Engineer: The target is a single-stranded DNA-binding protein from Glycocaulis, perhaps only one domain of it. Its sequence: MNKFIISGNLGADADIREREHNGETRHHAFIRVCSETYTGQKEGQPTYRKDWFSIAVFNQGLVSYLEKHCKKGAYVLVEGEMELRRVDEARDAAVETLYRVTQSNGSIELVNRAN
The binder is a 74-residue minibinder, and this is the parent sequence: MERFVFTKDRFNRFMKALKEKAGDKVSESDYTIKYIKDGGELYAVFEFDDDVDDEVNAYMFDTKQQVRFDDENQ

The predicted pose of the binder on its target:
């Protein structure tokens, strides 16, 4: 099983893109999610670690959902898969993790607060 | 400190896309640019502080991902 689960706030509105190739239009989105993890206390005050994740979204319905409902600051729960990818910007074969939400694997939902 | 390394062509497309997306929200004081030559190739190094505004951070990372995606899906 290859899955990630990340929740957090969007740093900006989703970056919705179109790309045409031979007359076909493809839609995808990028989101930047800030996850906070409780790390304990210091002098009676809670402490947190902030981690930022870049997530690519290729599921057409979820791209539409992001555009309509998920603006900067929205708290989301994202599930998807990880892909290890070579970074071609360096001569050494460095590897980075790509977080992906695809048509067949993953989900995005807005996490609502009580009214 | 965040650090993006690009080939010359990808860097030109990155800067164009970043300015088009966020030129009114990203200033030249938010980043630095260096050039390095390695193995006969010229690379651009784009650096910015981890503590830039969250929206600026997102624009920079989202634009990097888009340029990389464009190269892979020509």
How does it sit?

Analyst: Mostly through its second helix. There the binder's N57, A58 and F61 meet the target's R32, Q65 and Q66 reach F30, and F69 lies against R19, H28 and F58. Charged pairs surround this: binder R68 with target E96, E72 with R85, E55 with K72. Away from that helix, K21 pairs with D15, R10 with D88 and E89, and D38 with R91. All of this is computed: both the structures and the rankings come from modelled complexes, not from binding measurements.

Engineer: Start with A58S+R68D, both on helix 2. What happens?

Analyst: The double mutant ranks lower, so the parent sequence stays. S58 still touches the target's R32. D68 gives up the salt bridge to E96 and pairs with R85 instead. An acid can't pair with acidic E96, which may be the cost, though this mutant alone can't separate the two mutations.

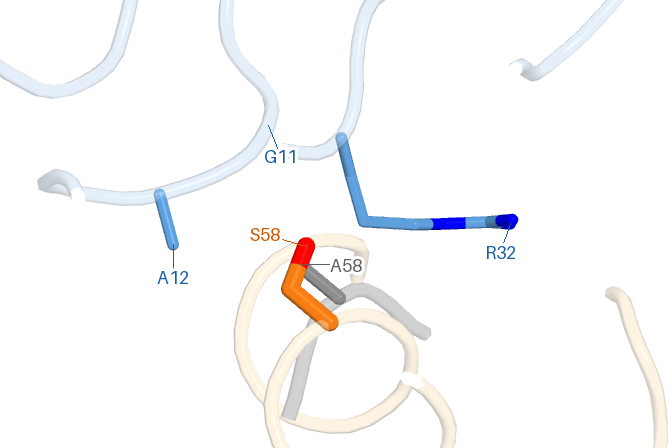
Close-up of A58S near target residues G11, A12 and R32, with the old side chain gray, the new one orange and the target blue. These views use one predicted model apiece and draw its polar contacts as dashes; the discussion ignores those that don't recur across predictions.

Engineer: Next, Y43W on strand 3 with E72P near the end of helix 2.

Analyst: The calculation sees no real difference, and the parent sequence is kept. W43 lies on the target's E89 and R91, where Y43 made only slight contact with E89. P72 loses the salt bridge to R85, since proline carries no charge. The gain and the loss may offset each other.

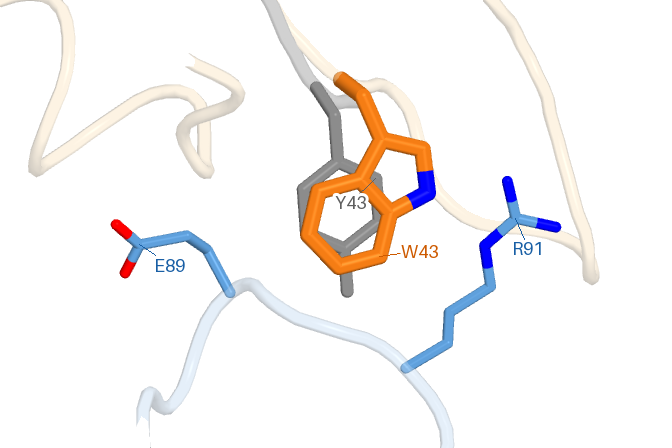
Close-up of Y43W beside target residues E89 and R91.

Engineer: D38E, on strand 2, keeps the charge and lengthens the side chain. Does that matter?

Analyst: It ranks level with the parent sequence, which carries on unchanged. E38 keeps both the packing and the salt bridge to the target's R91, so the same charge probably does the same job.

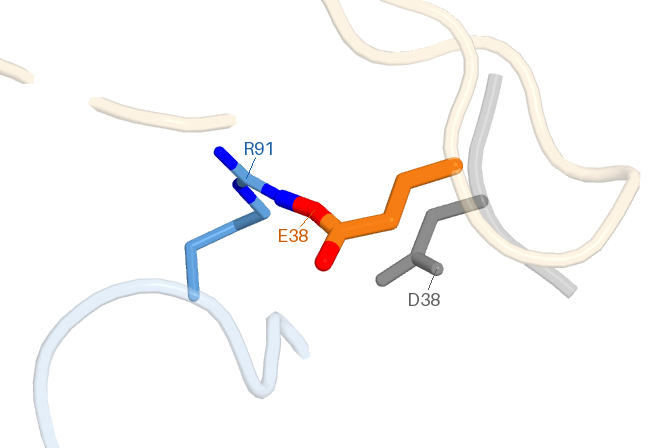
Close-up of D38E beside target residue R91.

Engineer: And V5I on strand 1 with V67I on helix 2?

Analyst: Predicted binding is essentially unchanged, and neither mutation is carried forward. I5 has less contact with the target's E89 than V5 had, while residue 67 has no steady contact either way. Swapping one greasy side chain for another probably changes little here.

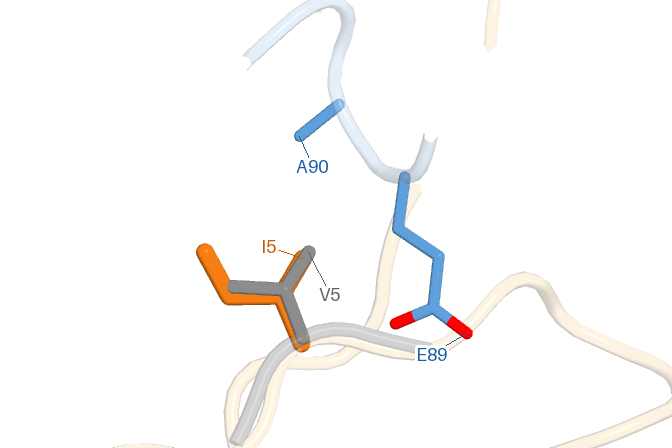
Close-up of V5I near target residues E89 and A90.

Engineer: A58S again, this time alone?

Analyst: On its own it is neither favored nor disfavored, and A58 stays. S58 keeps the contact with the target's R32 and adds one with G11. Serine is small, like alanine, so it probably fits the same space. That makes R68D, or its combination with A58S, the likelier source of the earlier drop.

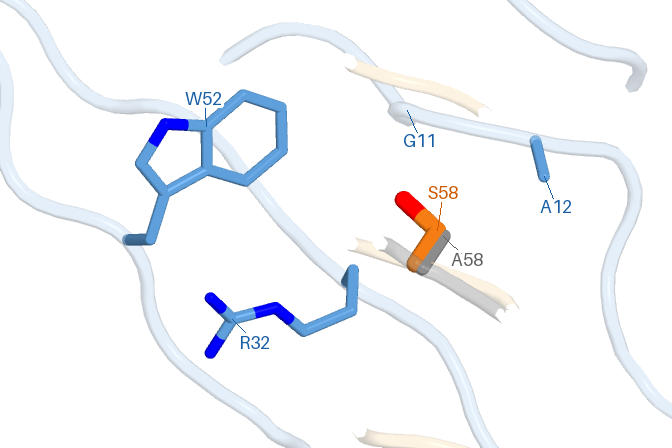
Close-up of A58S near target residues G11, A12, R32 and W52.

Engineer: Try F6L on strand 1 together with D38E.

Analyst: The ranking holds steady, and the parent sequence remains. This time E38 only grazes the target's A90 and R91, without the salt bridge, and L6 loses the faint touch F6 had on E89. The calculation seems to tolerate a weaker hold on R91.

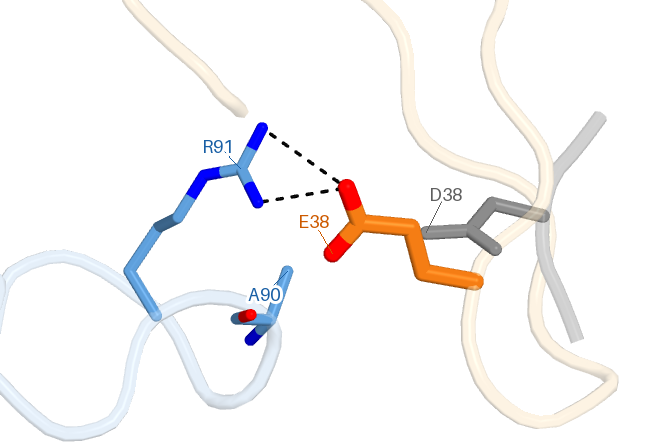
Close-up of D38E near target residues A90 and R91.

Engineer: What about E28S, in a loop?

Analyst: No meaningful change is predicted, so E28 stays. Neither side chain has a steady contact with the target, which probably explains the indifference.

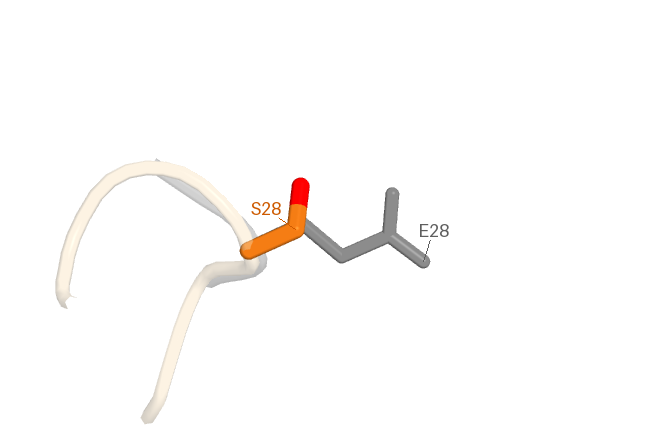
Close-up of E28S, with no target residue close enough to be drawn.

Engineer: V5N on strand 1 plus E55L on helix 2?

Analyst: This pair is predicted to weaken binding severely, and it is dropped. The model finds no placement it trusts, so there are no new contacts to read. In the parent sequence, E55 forms a salt bridge with the target's K72, which leucine can't make. That may contribute, but V5N changes too, and the blame can't be divided.

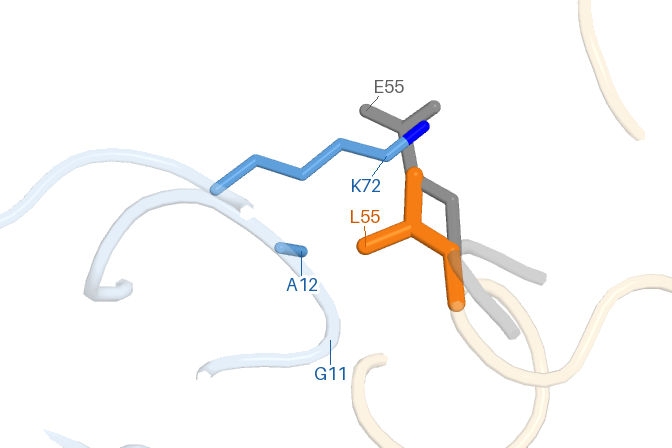
Close-up of E55L, laid onto the earlier design's pose, near target residues G11, A12 and K72.

Engineer: R10K, on helix 1, keeps the positive charge. Is it equivalent?

Analyst: Nearly so: it ranks alongside the parent sequence, which stays in place. K10 keeps the salt bridge to the target's E89 but loses the one to D88. Holding on to one acidic partner may be enough.

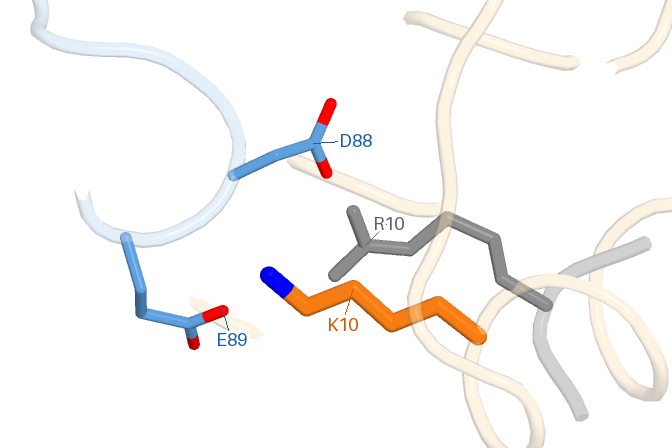
Close-up of R10K beside target residues D88 and E89.

Engineer: Then Q66L+E72R, both on helix 2.

Analyst: The calculation disfavors this mutant, and the parent sequence is retained. L66 still packs on the target's F30 but loses R17 and the hydrogen bond to H28. R72 has no steady contact, where E72 paired with R85. Leucine can't form that side-chain hydrogen bond, and arginine repels arginine, so either mutation could be responsible.

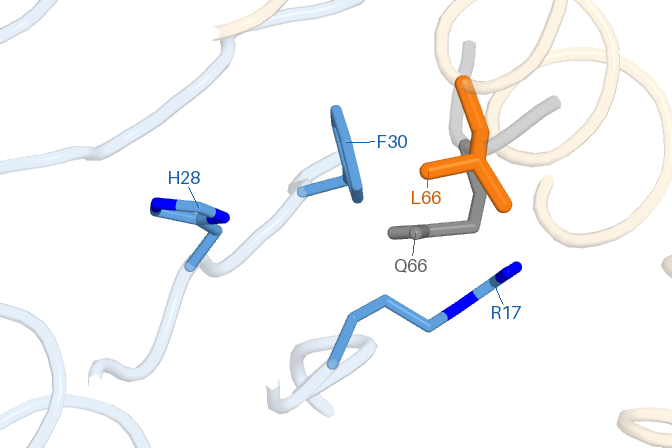
Close-up of Q66L near target residues R17, H28 and F30.

Engineer: F69M on helix 2, with Q74R at the very end of the chain?

Analyst: It ranks far lower and is set aside. No trustworthy pose emerges. F69 lies on the target's R19, H28 and F58, so losing its aromatic ring may hurt, but Q74R puts a positive charge near a site rich in arginine. The two effects can't be told apart.

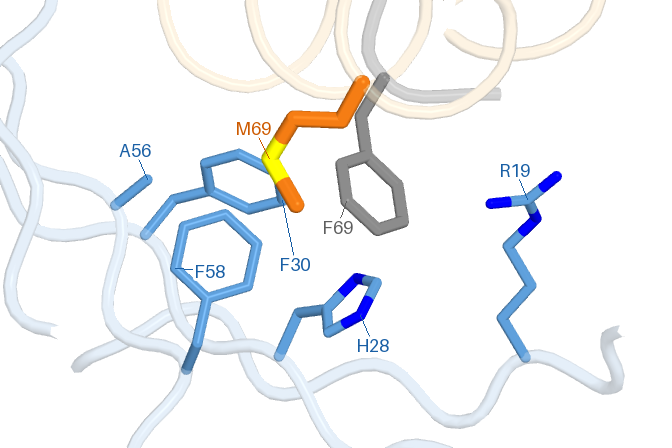
Close-up of F69M near target residues R19, H28, F30, A56 and F58.

Engineer: Q65S on helix 2 with Q74W at the chain end?

Analyst: This mutant is predicted to strengthen binding, and it becomes the parent sequence. Q74 had no steady contact; W74 covers the target's R19, H28, F30 and F58. S65 keeps F30 but loses S54, and E55 loses its salt bridge to K72. The large aromatic surface of W74 is the likelier source of the gain, though the mutations were made together.

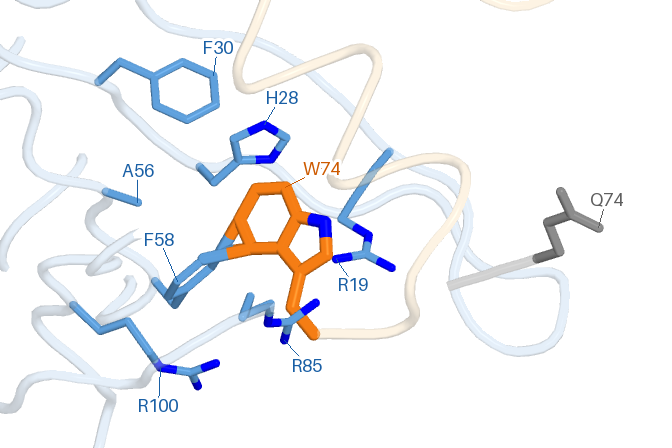
Close-up of Q74W, with the old binder laid onto the new pose, near target residues R19, H28, F30, A56, F58, R85 and R100.

Engineer: From that parent sequence, D38S on strand 2 with S65Q, which restores the original glutamine?

Analyst: It ranks higher again, so both mutations are carried forward. S38 trades the salt bridge with the target's R91 for a hydrogen bond to the backbone of A90. Q65 regains S54 beside F30, and the salt bridge from E55 to K72 returns. The longer, polar glutamine may help by reaching both residues, but the credit can't be split.

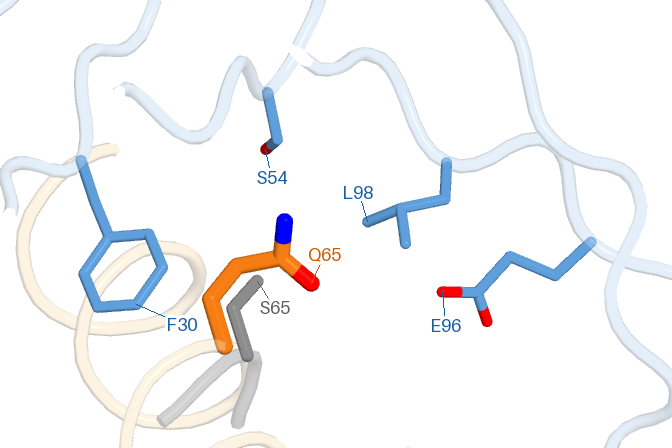
Close-up of S65Q near target residues F30, S54, E96 and L98.

Engineer: Now Q65N+F69I, both on helix 2.

Analyst: Binding is predicted to diminish, and the parent sequence stands. N65 loses the target's S54, and I69 loses H28 while keeping R19, F30 and F58. A shorter amide and a side chain without a ring both offer less surface, so either could contribute.

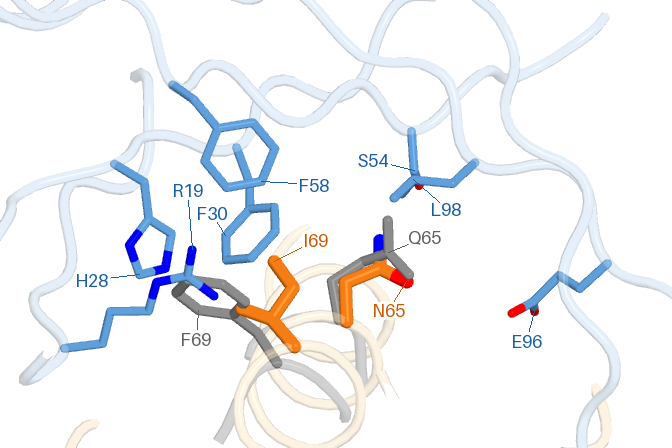
Close-up of F69I and Q65N near target residues R19, H28, F30, S54, F58, E96 and L98.

Engineer: Q66R on helix 2 with W74M at the chain end?

Analyst: The drop is large, and neither mutation is kept. The model again lacks a pose it can stand behind. Before the change, W74 packs on the target's F30, A56, F58, R85 and L98, and Q66 bonds to H28 and packs on R17. A new positive charge near R17 and the loss of the tryptophan ring are both plausible causes.

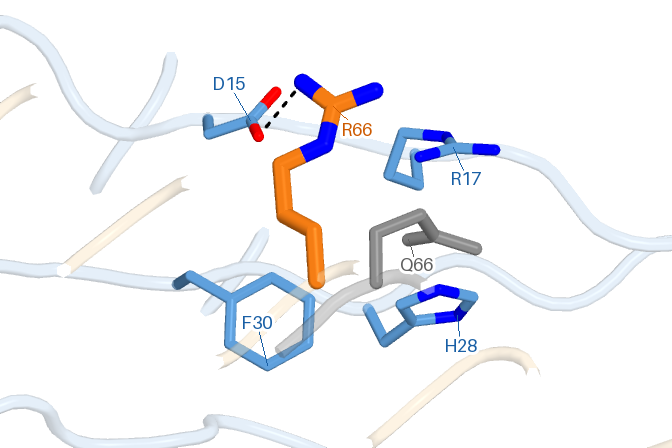
Close-up of Q66R near target residues D15, R17, H28 and F30.

Engineer: D54Y, alone, on helix 2?

Analyst: It ranks lower, so D54 stays. The contacts don't explain why: Y54 still packs on the target's W52 and even gains a hydrogen bond to K50.

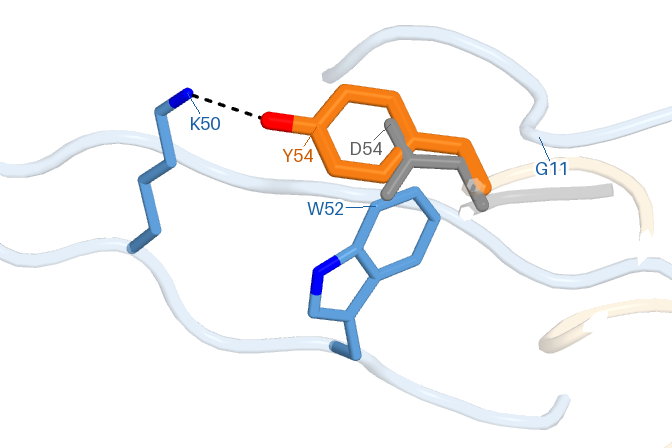
Close-up of D54Y near target residues G11, K50 and W52.

Engineer: R10Y on helix 1 with Q66W on helix 2?

Analyst: The calculation strongly disfavors it, and the parent sequence is unchanged. No reliable pose appears. Tyrosine can't replace the salt bridge from R10 to the target's E89, and tryptophan is much bulkier than the glutamine that fits beside R17, H28 and F30. Which matters more is unresolved.

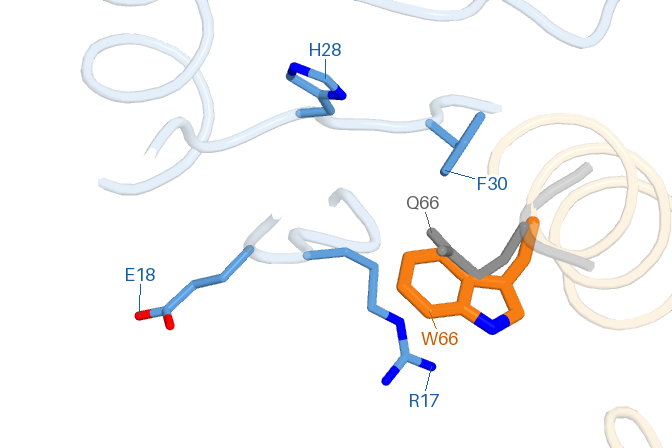
Close-up of Q66W near target residues R17, E18, H28 and F30.

Engineer: And D62F, alone, on helix 2?

Analyst: It is predicted to boost binding and becomes the parent sequence. D62 touched the target's D15 and F30, with its negative charge close to that of D15. F62 removes the repulsion and packs on A12, D15, F30, I31 and R32. A few neighboring contacts go, including Q65 with S54, but the added aromatic surface probably outweighs them.

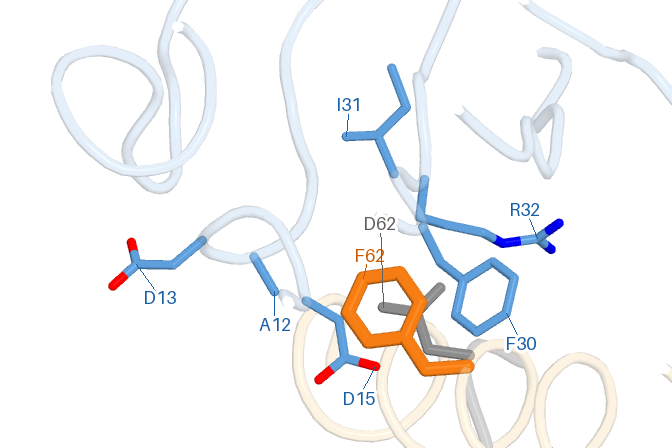
Close-up of D62F near target residues A12, D13, D15, F30, I31 and R32.

Engineer: So where does that leave us?

Analyst: With that last mutant as the overall best. It carries D38S, D62F and Q74W, and ranks far higher than the starting design, with a confidently modelled interface. Its sequence: MERFVFTKDRFNRFMKALKEKAGDKVSESDYTIKYIKSGGELYAVFEFDDDVDDEVNAYMFFTKQQVRFDDENW

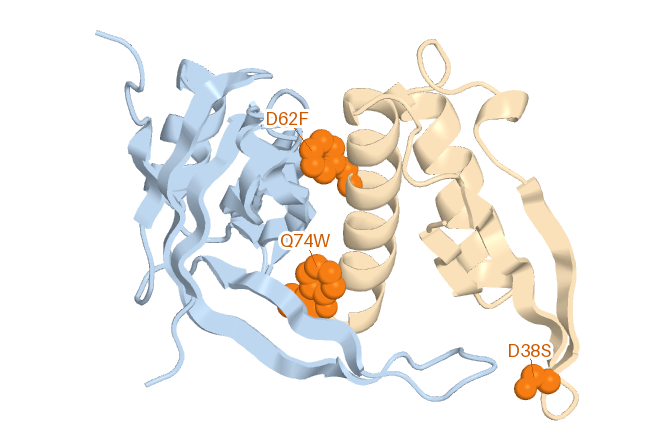
The whole final complex, with the target pale blue, the binder pale orange and the side chains that differ from the start shown as orange spheres.

Engineer: What does this target want from a binder?

Analyst: The predictions favor a second helix that lays aromatic side chains over the target's F30 and F58, framed by matched charges. The clearest lesson is position 62, where phenylalanine beats aspartate on its own. Tryptophan at 74 looks valuable, and the mutants with arginine or methionine there fall far behind, though always with a second mutation. Phenylalanine at 69 seems worth keeping, with the same caveat. At 66, keep glutamine: leucine, arginine and tryptophan all appear in lower-ranked mutants, none tested alone.

Around that core, acids suit the target's basic residues, as with E55 and K72, and bases suit its acids, as with R68 and E96 or K21 and D15. Position 10 accepts lysine or arginine. Position 58 takes a small side chain, alanine or serine. Position 38 is forgiving: glutamate matches aspartate, and serine works in the best design. Keep D54 rather than tyrosine, even without a clear reason. Above all, avoid placing like charges face to face or trading away aromatic surface at the end of helix 2.